The target is a nitroreductase from Mycobacteriales.

Target sequence: MMGMRYPDRAADAGAWLLENSHRALLTLSGGRFPKNLLGMKTVELHTVGRKSGKQYTTLLTTPIHDASRVVLVASKGGSSKDPDWFRNAVATPDITVVVDGEPVPMRARVATDDEHAELWPQAVKVYKSYADYQANTDRKIPILICERR

Starting minibinder sequence: NKEEKKEKVIDQSIALILSKIFLSIASPVLIASGGSKDAKYFYKFIKNFHKDVQETLKKEIKEYLQ

Backbone model:
């Protein structure tokens, strides 16, 4: 009963609910693409499954973006494990990010330690619950930098 | 502009409804589990999501009404 699994299972369920809240929000808005959730811009991330080779679509928010890049935080609700979308994007870094309904070809890379040190405080300023997620795990929550290609 | 602020309020209002539904599911799960550690953490995540949506909506309504 004291296994380390209980924090991961709960965090995984929470992450699943957040992702499916995006899908439900799209449906309840009458098919209008929701542009904002929790004060952040929403995006669609298209990745190739690292095991299956299939295309997956994940609905996410970005705390930091501009014309050439989208920054994503792989918090998975504070789970000790990286989310599947992050692992897929690392394995096959030529991805597509749909921004404001427009698909943009991008290349993903993991932020270096120096980039993480710069970006993490900015992400927390936008959405302070990232700090709570980090506090619940020994994993350094990675940041994925997606750049227009 | 006023239309963009209105869209944020609408988006966040729908998110609030969803968060209330999720919270209403999580509470019986916690009770049925006898307060297991997994269920407590799951409940905490949903409660925090609901709180974050409430706070965001309050801010966005304030900005829209200014």
């Amino acid at each position: 009963m004291m296994g380390m699994r209980y924090p991961d299972r709960a965090a995984d369920a929470g992450a699943w609910l957040l992702e499916n809240s995006h899908r439900a929000l799209l449906t309840l808005s009458g098919g209008r693409f929701p542009k904002n959730l929790l004060g952040m811009k929403t995006v669609e991330l298209h990745t190739v499954g690292r095991k299956s080779g299939k295309q997956y679509t994940t609905l996410l928010t970005t705390p930091i973006h501009d014309a050439s890049r989208v920054v994503l935080v792989a918090s998975k609700g504070g789970s000790s494990k990286d989310p599947d979308w992050f692992r897929n994007a690392v394995a096959t870094p030529d991805i597509t990010v749909v921004v404001d309904g427009e698909p943009v070809p991008m290349r993903a890379r993991v932020a270096t330690d120096d980039e993480h040190a710069e970006l993490w405080p900015q992400a927390v300023k936008v959405y302070k619950s990232y700090a709570d997620y980090q506090a619940n795990t020994d994993r350094k929550i990675p940041i994925l930098i997606c750049e227009r290609r | 502009n006023k239309e963009e602020k209105k869209e944020k309020v609408i988006d966040q209002s729908i998110a609030l409804i969803l968060s209330k539904i999720f919270l209403s599911i999580a509470s019986p799960v916690l009770i049925a589990s006898g307060g297991s550690k997994d269920a407590k953490y799951f409940y905490k995540f949903i409660k925090n999501f609901h709180k974050d949506v409430q706070e965001t909506l309050k801010k966005e309504i304030k900005e829209y009404l200014q």

All structures and binding outcomes described here are computed predictions rather than measurements.

## Proline at 49

With proline in place of the binder's Phe49, the first mutant comes out behind the starting design in the prediction. Phe49, on the second helix, rests against Leu18 and Leu38 of the target, whereas the mutant cannot be placed on the target with confidence. Proline removes the aromatic ring and lacks the amide hydrogen that a helix needs, so it probably harms both packing and backbone.

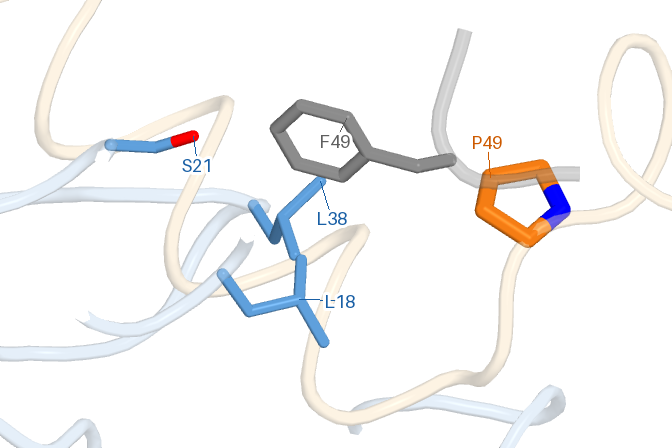
Proline in place of Phe49, laid onto the earlier pose beside target Leu18, Ser21 and Leu38, with the old side chain gray, the new one orange and target residues blue. Dashes in these pictures mark polar contacts in a single prediction; some don't hold up in repeat predictions, and the text doesn't count them.

## Aspartate at 7, threonine at 46

Aspartate in place of Glu7 and threonine in place of Ile46 leave the prediction about level, and the starting design stays. On the first helix, Glu7 only grazes the target's Arg32 and Lys35, while the shorter aspartate makes a salt bridge and a backbone hydrogen bond with Arg32. Neither residue at binder position 46 keeps a steady contact. The new bonds may be worth little, or threonine, a poorer helix former, may offset them.

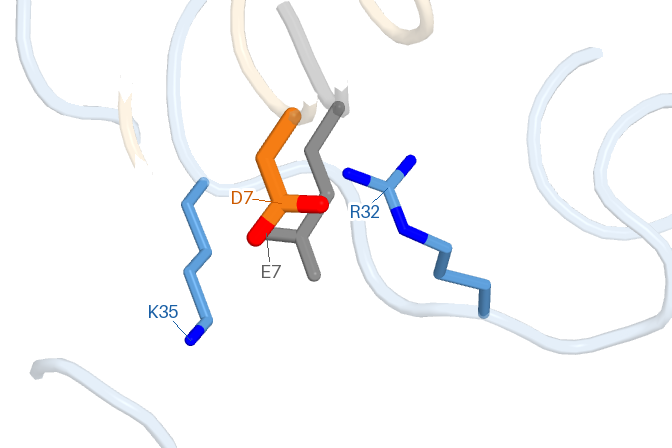
Aspartate in place of Glu7, with target Arg32 and Lys35.

## Asparagine at 8, tyrosine at 52

The mutant carrying asparagine in place of Lys8 and tyrosine in place of Asp52 falls behind in the prediction. Lys8 lies against the target's Asn36, and Asp52 hydrogen-bonds to its Tyr127 and Ser129. No reliable arrangement emerges for the mutant. A bulky, neutral ring may be unable to replace a compact carboxylate between two polar partners, although either mutation could be responsible.

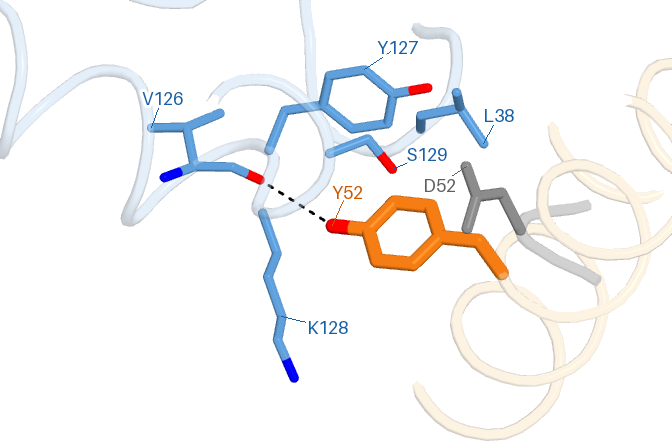
Tyrosine in place of Asp52, near target Tyr127, Lys128 and Ser129.

## Glutamate at 22

Glutamate in place of Phe22 puts the binder behind the starting design in the prediction. The phenylalanine, on the first helix, covers Leu17 and Ser21 of the target, and with glutamate the binding mode becomes uncertain. A likely reason is that a carboxylate is costly to bury beside a leucine.

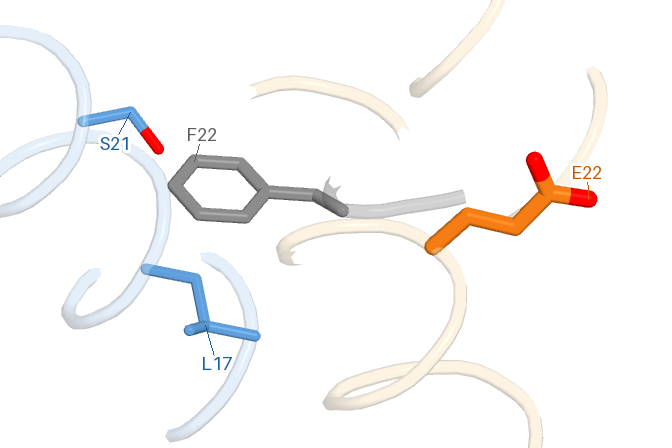
Glutamate in place of Phe22, with target Leu17 and Ser21.

## Serine at 11, methionine at 56

Combining serine in place of Asp11 with methionine in place of Thr56 gives a mutant that trails in the prediction. Asp11 holds a target loop through a salt bridge to Arg32, packing against Pro34 and a hydrogen bond to the Lys35 backbone, while Thr56 touches the target's Leu38. The mutant has no well-defined placement. Serine lacks the charge and reach of aspartate, and methionine may crowd its site, but the two effects cannot be separated.

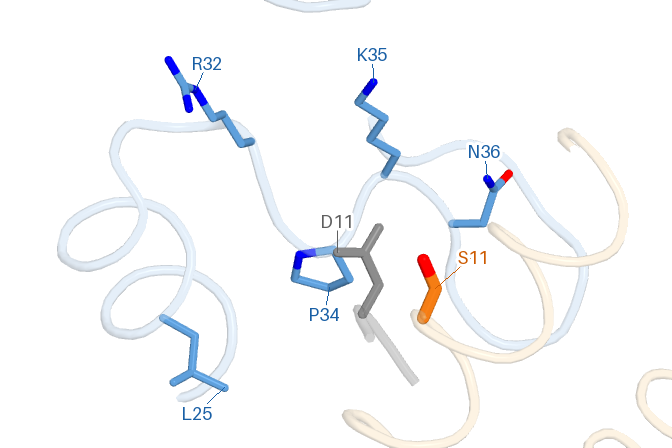
Serine in place of Asp11, near target Arg32, Pro34, Lys35 and Asn36.

## Glutamate at 37, leucine at 42

In the prediction, glutamate in place of Lys37 with leucine in place of Phe42 comes out behind. Lys37 has no regular partner on the target, whereas Phe42 sits against the target's Ala13. The mutant complex is too uncertain to read. Leucine may cover this small residue less well than a broad ring does, though the charge reversal could also contribute.

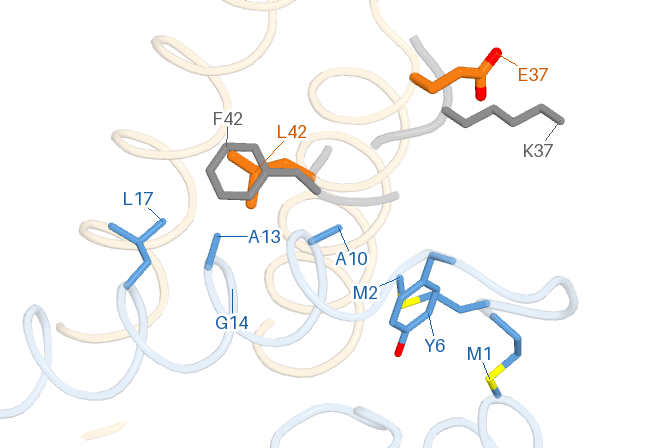
Leucine in place of Phe42 and glutamate in place of Lys37, with target residues including Ala13, Gly14 and Leu17.

## Glutamine at 22, tyrosine at 49

With glutamine in place of Phe22 and tyrosine in place of Phe49, the mutant comes out ahead in the prediction and becomes the best design so far. Gln22 still lies against the target's Leu17 and now hydrogen-bonds to its Ser21. Tyr49 preserves the packing on target Leu18 and Leu38 and adds a hydrogen bond to His22 nearby.

Each mutation thus keeps a nonpolar contact while gaining a polar one, and neither can be credited alone. The contrast with glutamate at position 22 suggests that the site accepts a neutral amide more readily than a charge of similar shape.

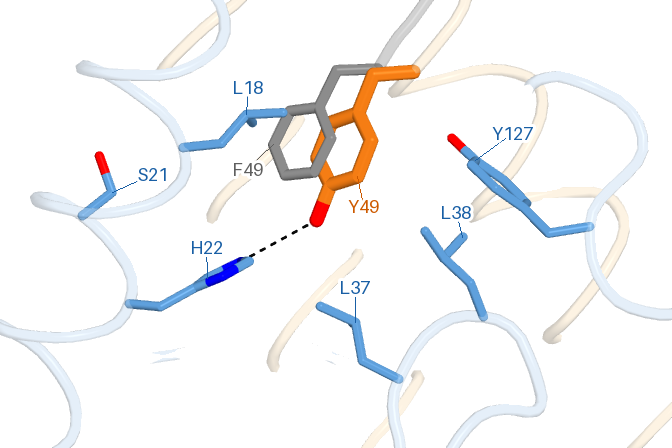
Tyrosine in place of Phe49, near target Leu18, His22 and Leu38.

## Serine at 11, glycine at 18

Serine in place of Asp11, now paired with glycine in place of the binder's Leu18, comes out behind the best design so far in the prediction. Asp11 engages the target's Arg32, Pro34 and the backbone of Lys35 and Asn36, and the leucine meets target Ser21 and Leu25. The mutant finds no dependable position. Glycine removes a packing side chain and probably loosens the helix. Both mutants containing Ser11 have fallen behind, which hints at a role for the aspartate without isolating it.

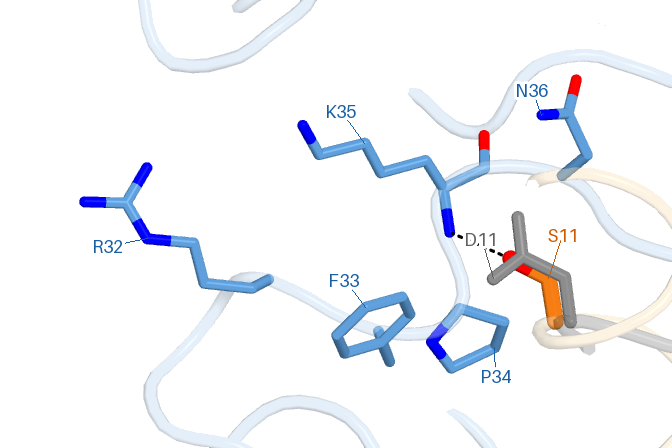
Serine in place of Asp11, beside target residues Arg32 to Asn36.

## Glutamate at 58

The prediction is essentially unchanged by glutamate in place of Lys58, and the mutation is not kept. Neither side chain has a lasting contact with the target. Elsewhere, the binder's Ile14, Lys44 and Tyr49 gain packing on target Phe33, Met4 and His22, respectively, while Asp11 loses its hold on target Arg32 and Pro34. These changes may roughly cancel.

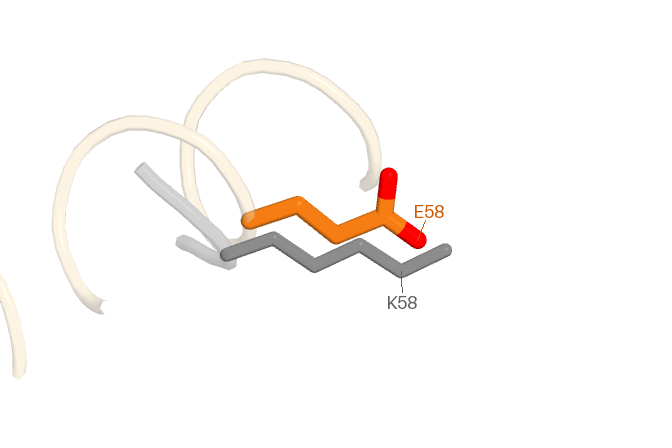
Glutamate in place of Lys58, with no target residue near enough to draw.

## Tryptophan at 45, glycine at 49

Tryptophan in place of Phe45, together with glycine in place of Tyr49, leaves the mutant far behind in the prediction. Phe45 fits against the target's Gly14, Gly77 and Tyr133, and Tyr49, one helical turn away, against its Leu18, His22 and Leu38. No convincing complex is predicted for the mutant. Tryptophan may be too large for a site so close to the target backbone, and glycine strips away the neighbouring ring; either could account for the loss.

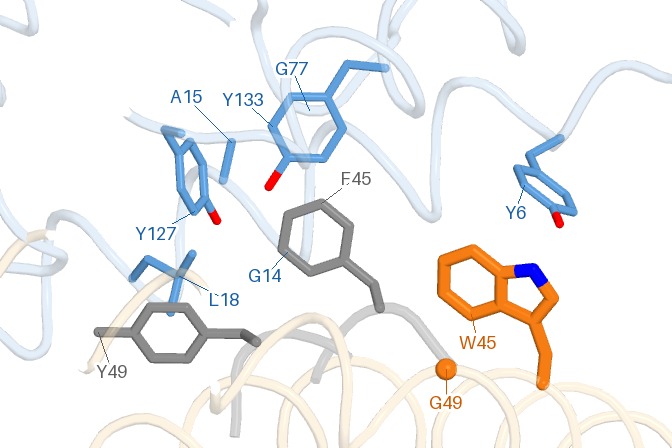
Tryptophan in place of Phe45 and glycine in place of Tyr49, laid onto the earlier pose near target Gly14, Leu18, Gly77 and Tyr133.

## Glutamate at 37, proline at 49

A mutant with glutamate in place of Lys37 and proline in place of Tyr49 comes out far behind in the prediction. Lys37 again has no steady contact to lose, but the tyrosine's ring and hydroxyl serve target Leu18, Leu38 and His22, and the mutant's placement is unresolved. Proline is the likelier cause, since it set the starting design back on its own.

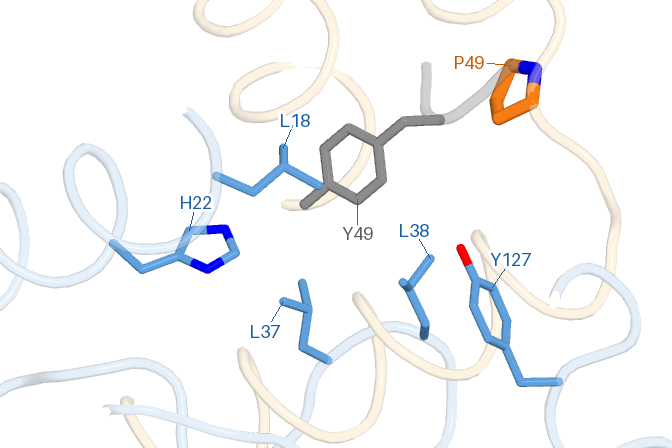
Proline in place of Tyr49, laid onto the earlier pose near target Leu18, His22 and Leu38.

## Alanine at 28

Alanine in place of Pro28 moves the binder ahead in the prediction and is carried forward. Neither residue makes a steady contact with the target. Further back along the first helix, however, Ile10 gains packing on the target's Phe33, and Ile14 on its Leu25 and Phe33. Alanine suits a helix much better than proline, so a more regular first helix may present these side chains more favorably.

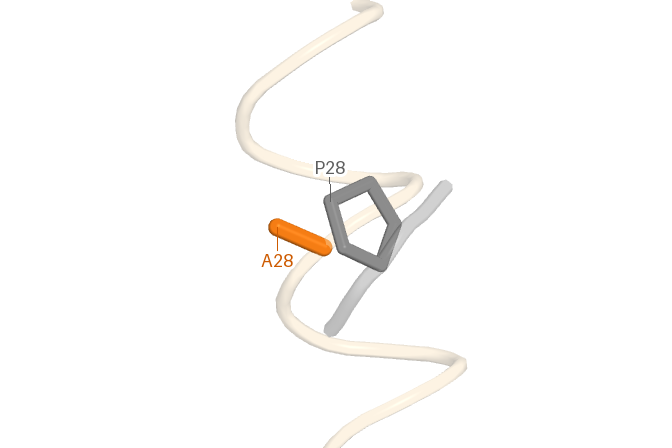
Alanine in place of Pro28, with no target residue close enough to show.

## Arginine at 27

With arginine in place of Ser27, the mutant comes out ahead in the prediction and replaces the best design so far. This first-helix position has no consistent target partner before or after, so the contacts do not explain the gain. Arginine's greater preference for helices is one possibility.

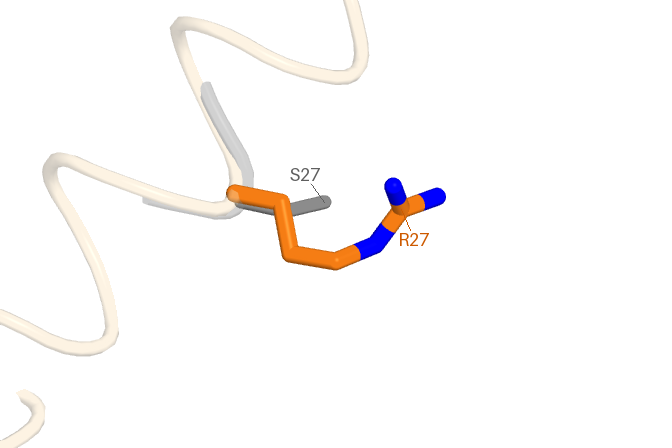
Arginine in place of Ser27, with no target residue within drawing range.

## Phenylalanine at 22, leucine at 49

Phenylalanine in place of Gln22 and leucine in place of Tyr49 put the mutant behind in the prediction. Phe22 retains contact with target Leu17 but cannot form the hydrogen bond to Ser21. Leu49 reaches target Leu18 but no longer Leu38 or His22. Contacts also rearrange along the first helix, where Asp11 exchanges the target's Phe33 and Asn36 for Pro34. The result is consistent with a preference for side chains that offer both packing and a neutral polar group, though each position's share is unknown.

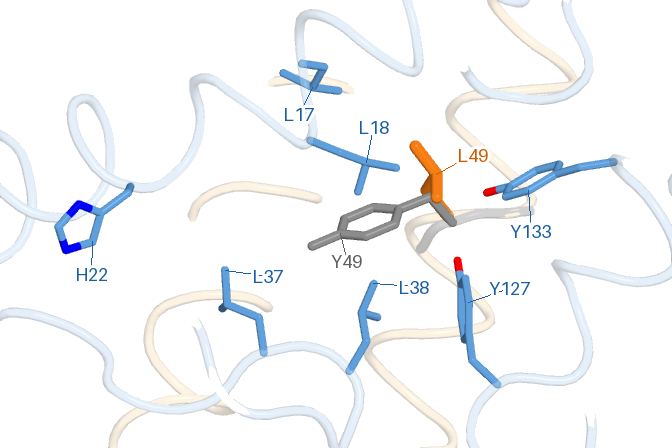
Leucine in place of Tyr49, near target Leu18, His22 and Leu38.

## Histidine at 45

In the prediction, histidine in place of Phe45 comes out far behind the best design so far. The phenyl ring contacts Tyr6, Ala11, Gly14 and Gly77 of the target; histidine keeps only Gly77 of these and picks up Tyr133. The binder's Asp11 also lets go of target Phe33 and Asn36. As a single mutation, this ties the loss to position 45, where a smaller, more polar ring probably matches the largely nonpolar surface poorly.

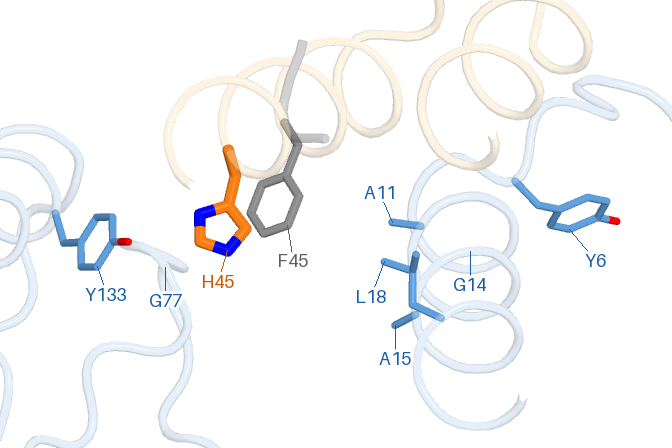
Histidine in place of Phe45, near target Tyr6, Ala11, Gly14, Gly77 and Tyr133.

## Valine at 18, methionine at 46

Valine in place of the binder's Leu18 and methionine in place of Ile46 bring the mutant out ahead in the prediction, and both are kept. Position 18 moves from target Ser21 and His22 to Leu25, a better chemical match for an aliphatic side chain. Ile46 touches target Gly14, Leu17 and Leu18, whereas methionine touches only Leu17.

Elsewhere, the binder's Asp38 and Tyr41 gain contacts with target Arg9 and Arg5, respectively, so the pair may let the second helix seat better. Asp11 trades target Phe33 and Asn36 for Pro34, as in the two preceding mutants, which suggests that this exchange does not decide the outcome.

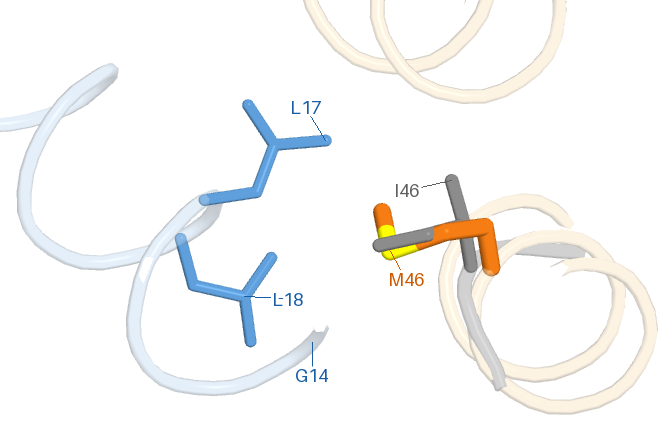
Methionine in place of Ile46, with target Gly14, Leu17 and Leu18.

## Isoleucine at 44, tyrosine at 60

The mutant with isoleucine in place of Lys44 and tyrosine in place of Glu60 falls far behind in the prediction. Lys44 lies along the target's Met4 and Tyr6, while isoleucine merely brushes its Asn136. Tyr60 hydrogen-bonds to the backbone of target Gly39, which Glu60 scarcely reaches. The whole binder shifts, losing the salt bridge from Glu7 to target Lys35 and the hydrogen bonds from Asp11 to the target's Lys35 and Asn36 backbone. The new bond apparently cannot repay these losses, and either mutation might drive the shift.

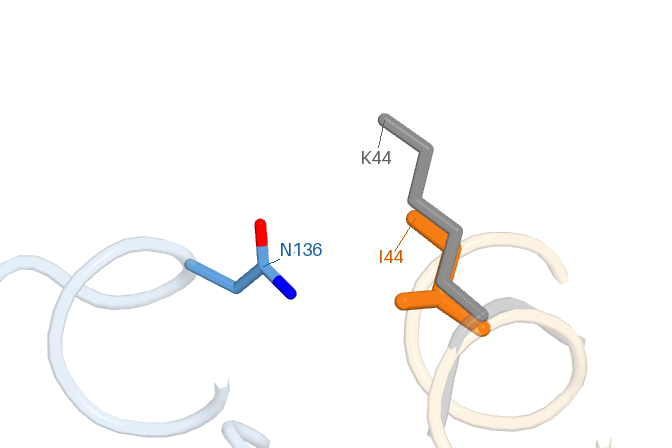
Isoleucine in place of Lys44, with the old binder laid onto the new pose beside target Asn136.

## The resulting design

The best design overall is the mutant that introduces Val18 and Met46, which also inherits Gln22, Arg27, Ala28 and Tyr49. It comes out far ahead of the starting design in the prediction, and its interface is modelled with confidence.

Final sequence: NKEEKKEKVIDQSIALIVSKIQLSIARAVLIASGGSKDAKYFYKFMKNYHKDVQETLKKEIKEYLQ

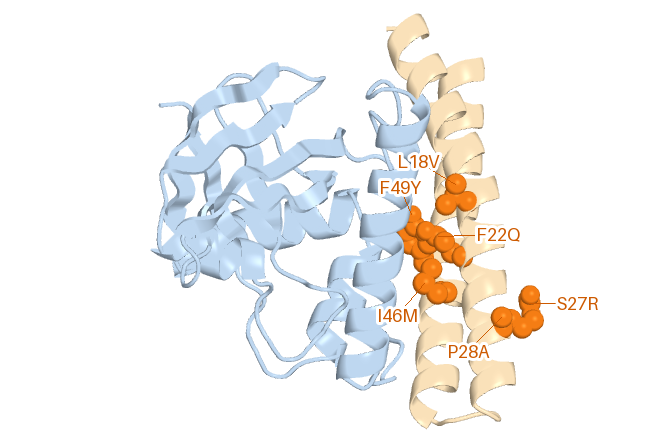
The whole final complex, with the target pale blue, the binder pale orange and side chains that differ from the start as orange spheres.

## What the target asks of a binder

The predictions favor an aromatic face on the binder's second helix. Phe45 fits among target Tyr6, Ala11, Gly14, Gly77 and Tyr133, and Tyr49 spans target Leu18 and Leu38. Tyr41 and Lys44 cover the target's N-terminal loop, while Phe42 and Met46 meet its helix around Leu17. On the first helix, the favored design sets the aliphatic Ile14 and Val18 against target Leu25, and the neutral amide of Gln22 against target Leu17 and Ser21.

Acidic side chains surround this core. Glu7 and Asp11 hold the target loop at Lys35 and Asn36, Asp38 pairs with target Arg9, and Asp52 and Glu55 pair with target Lys128. Asp52 also hydrogen-bonds to the target's Tyr127 and Ser129. Away from the interface, the predictions favor good helix formers at binder positions 27 and 28.

The clearest things to avoid in the binder, each tested alone, are proline at 28 or 49, glutamate at 22 and histidine at 45. Paired mutations argue less directly against glycine at helical packing positions and against giving up Asp11, Phe42, Lys44 or Asp52.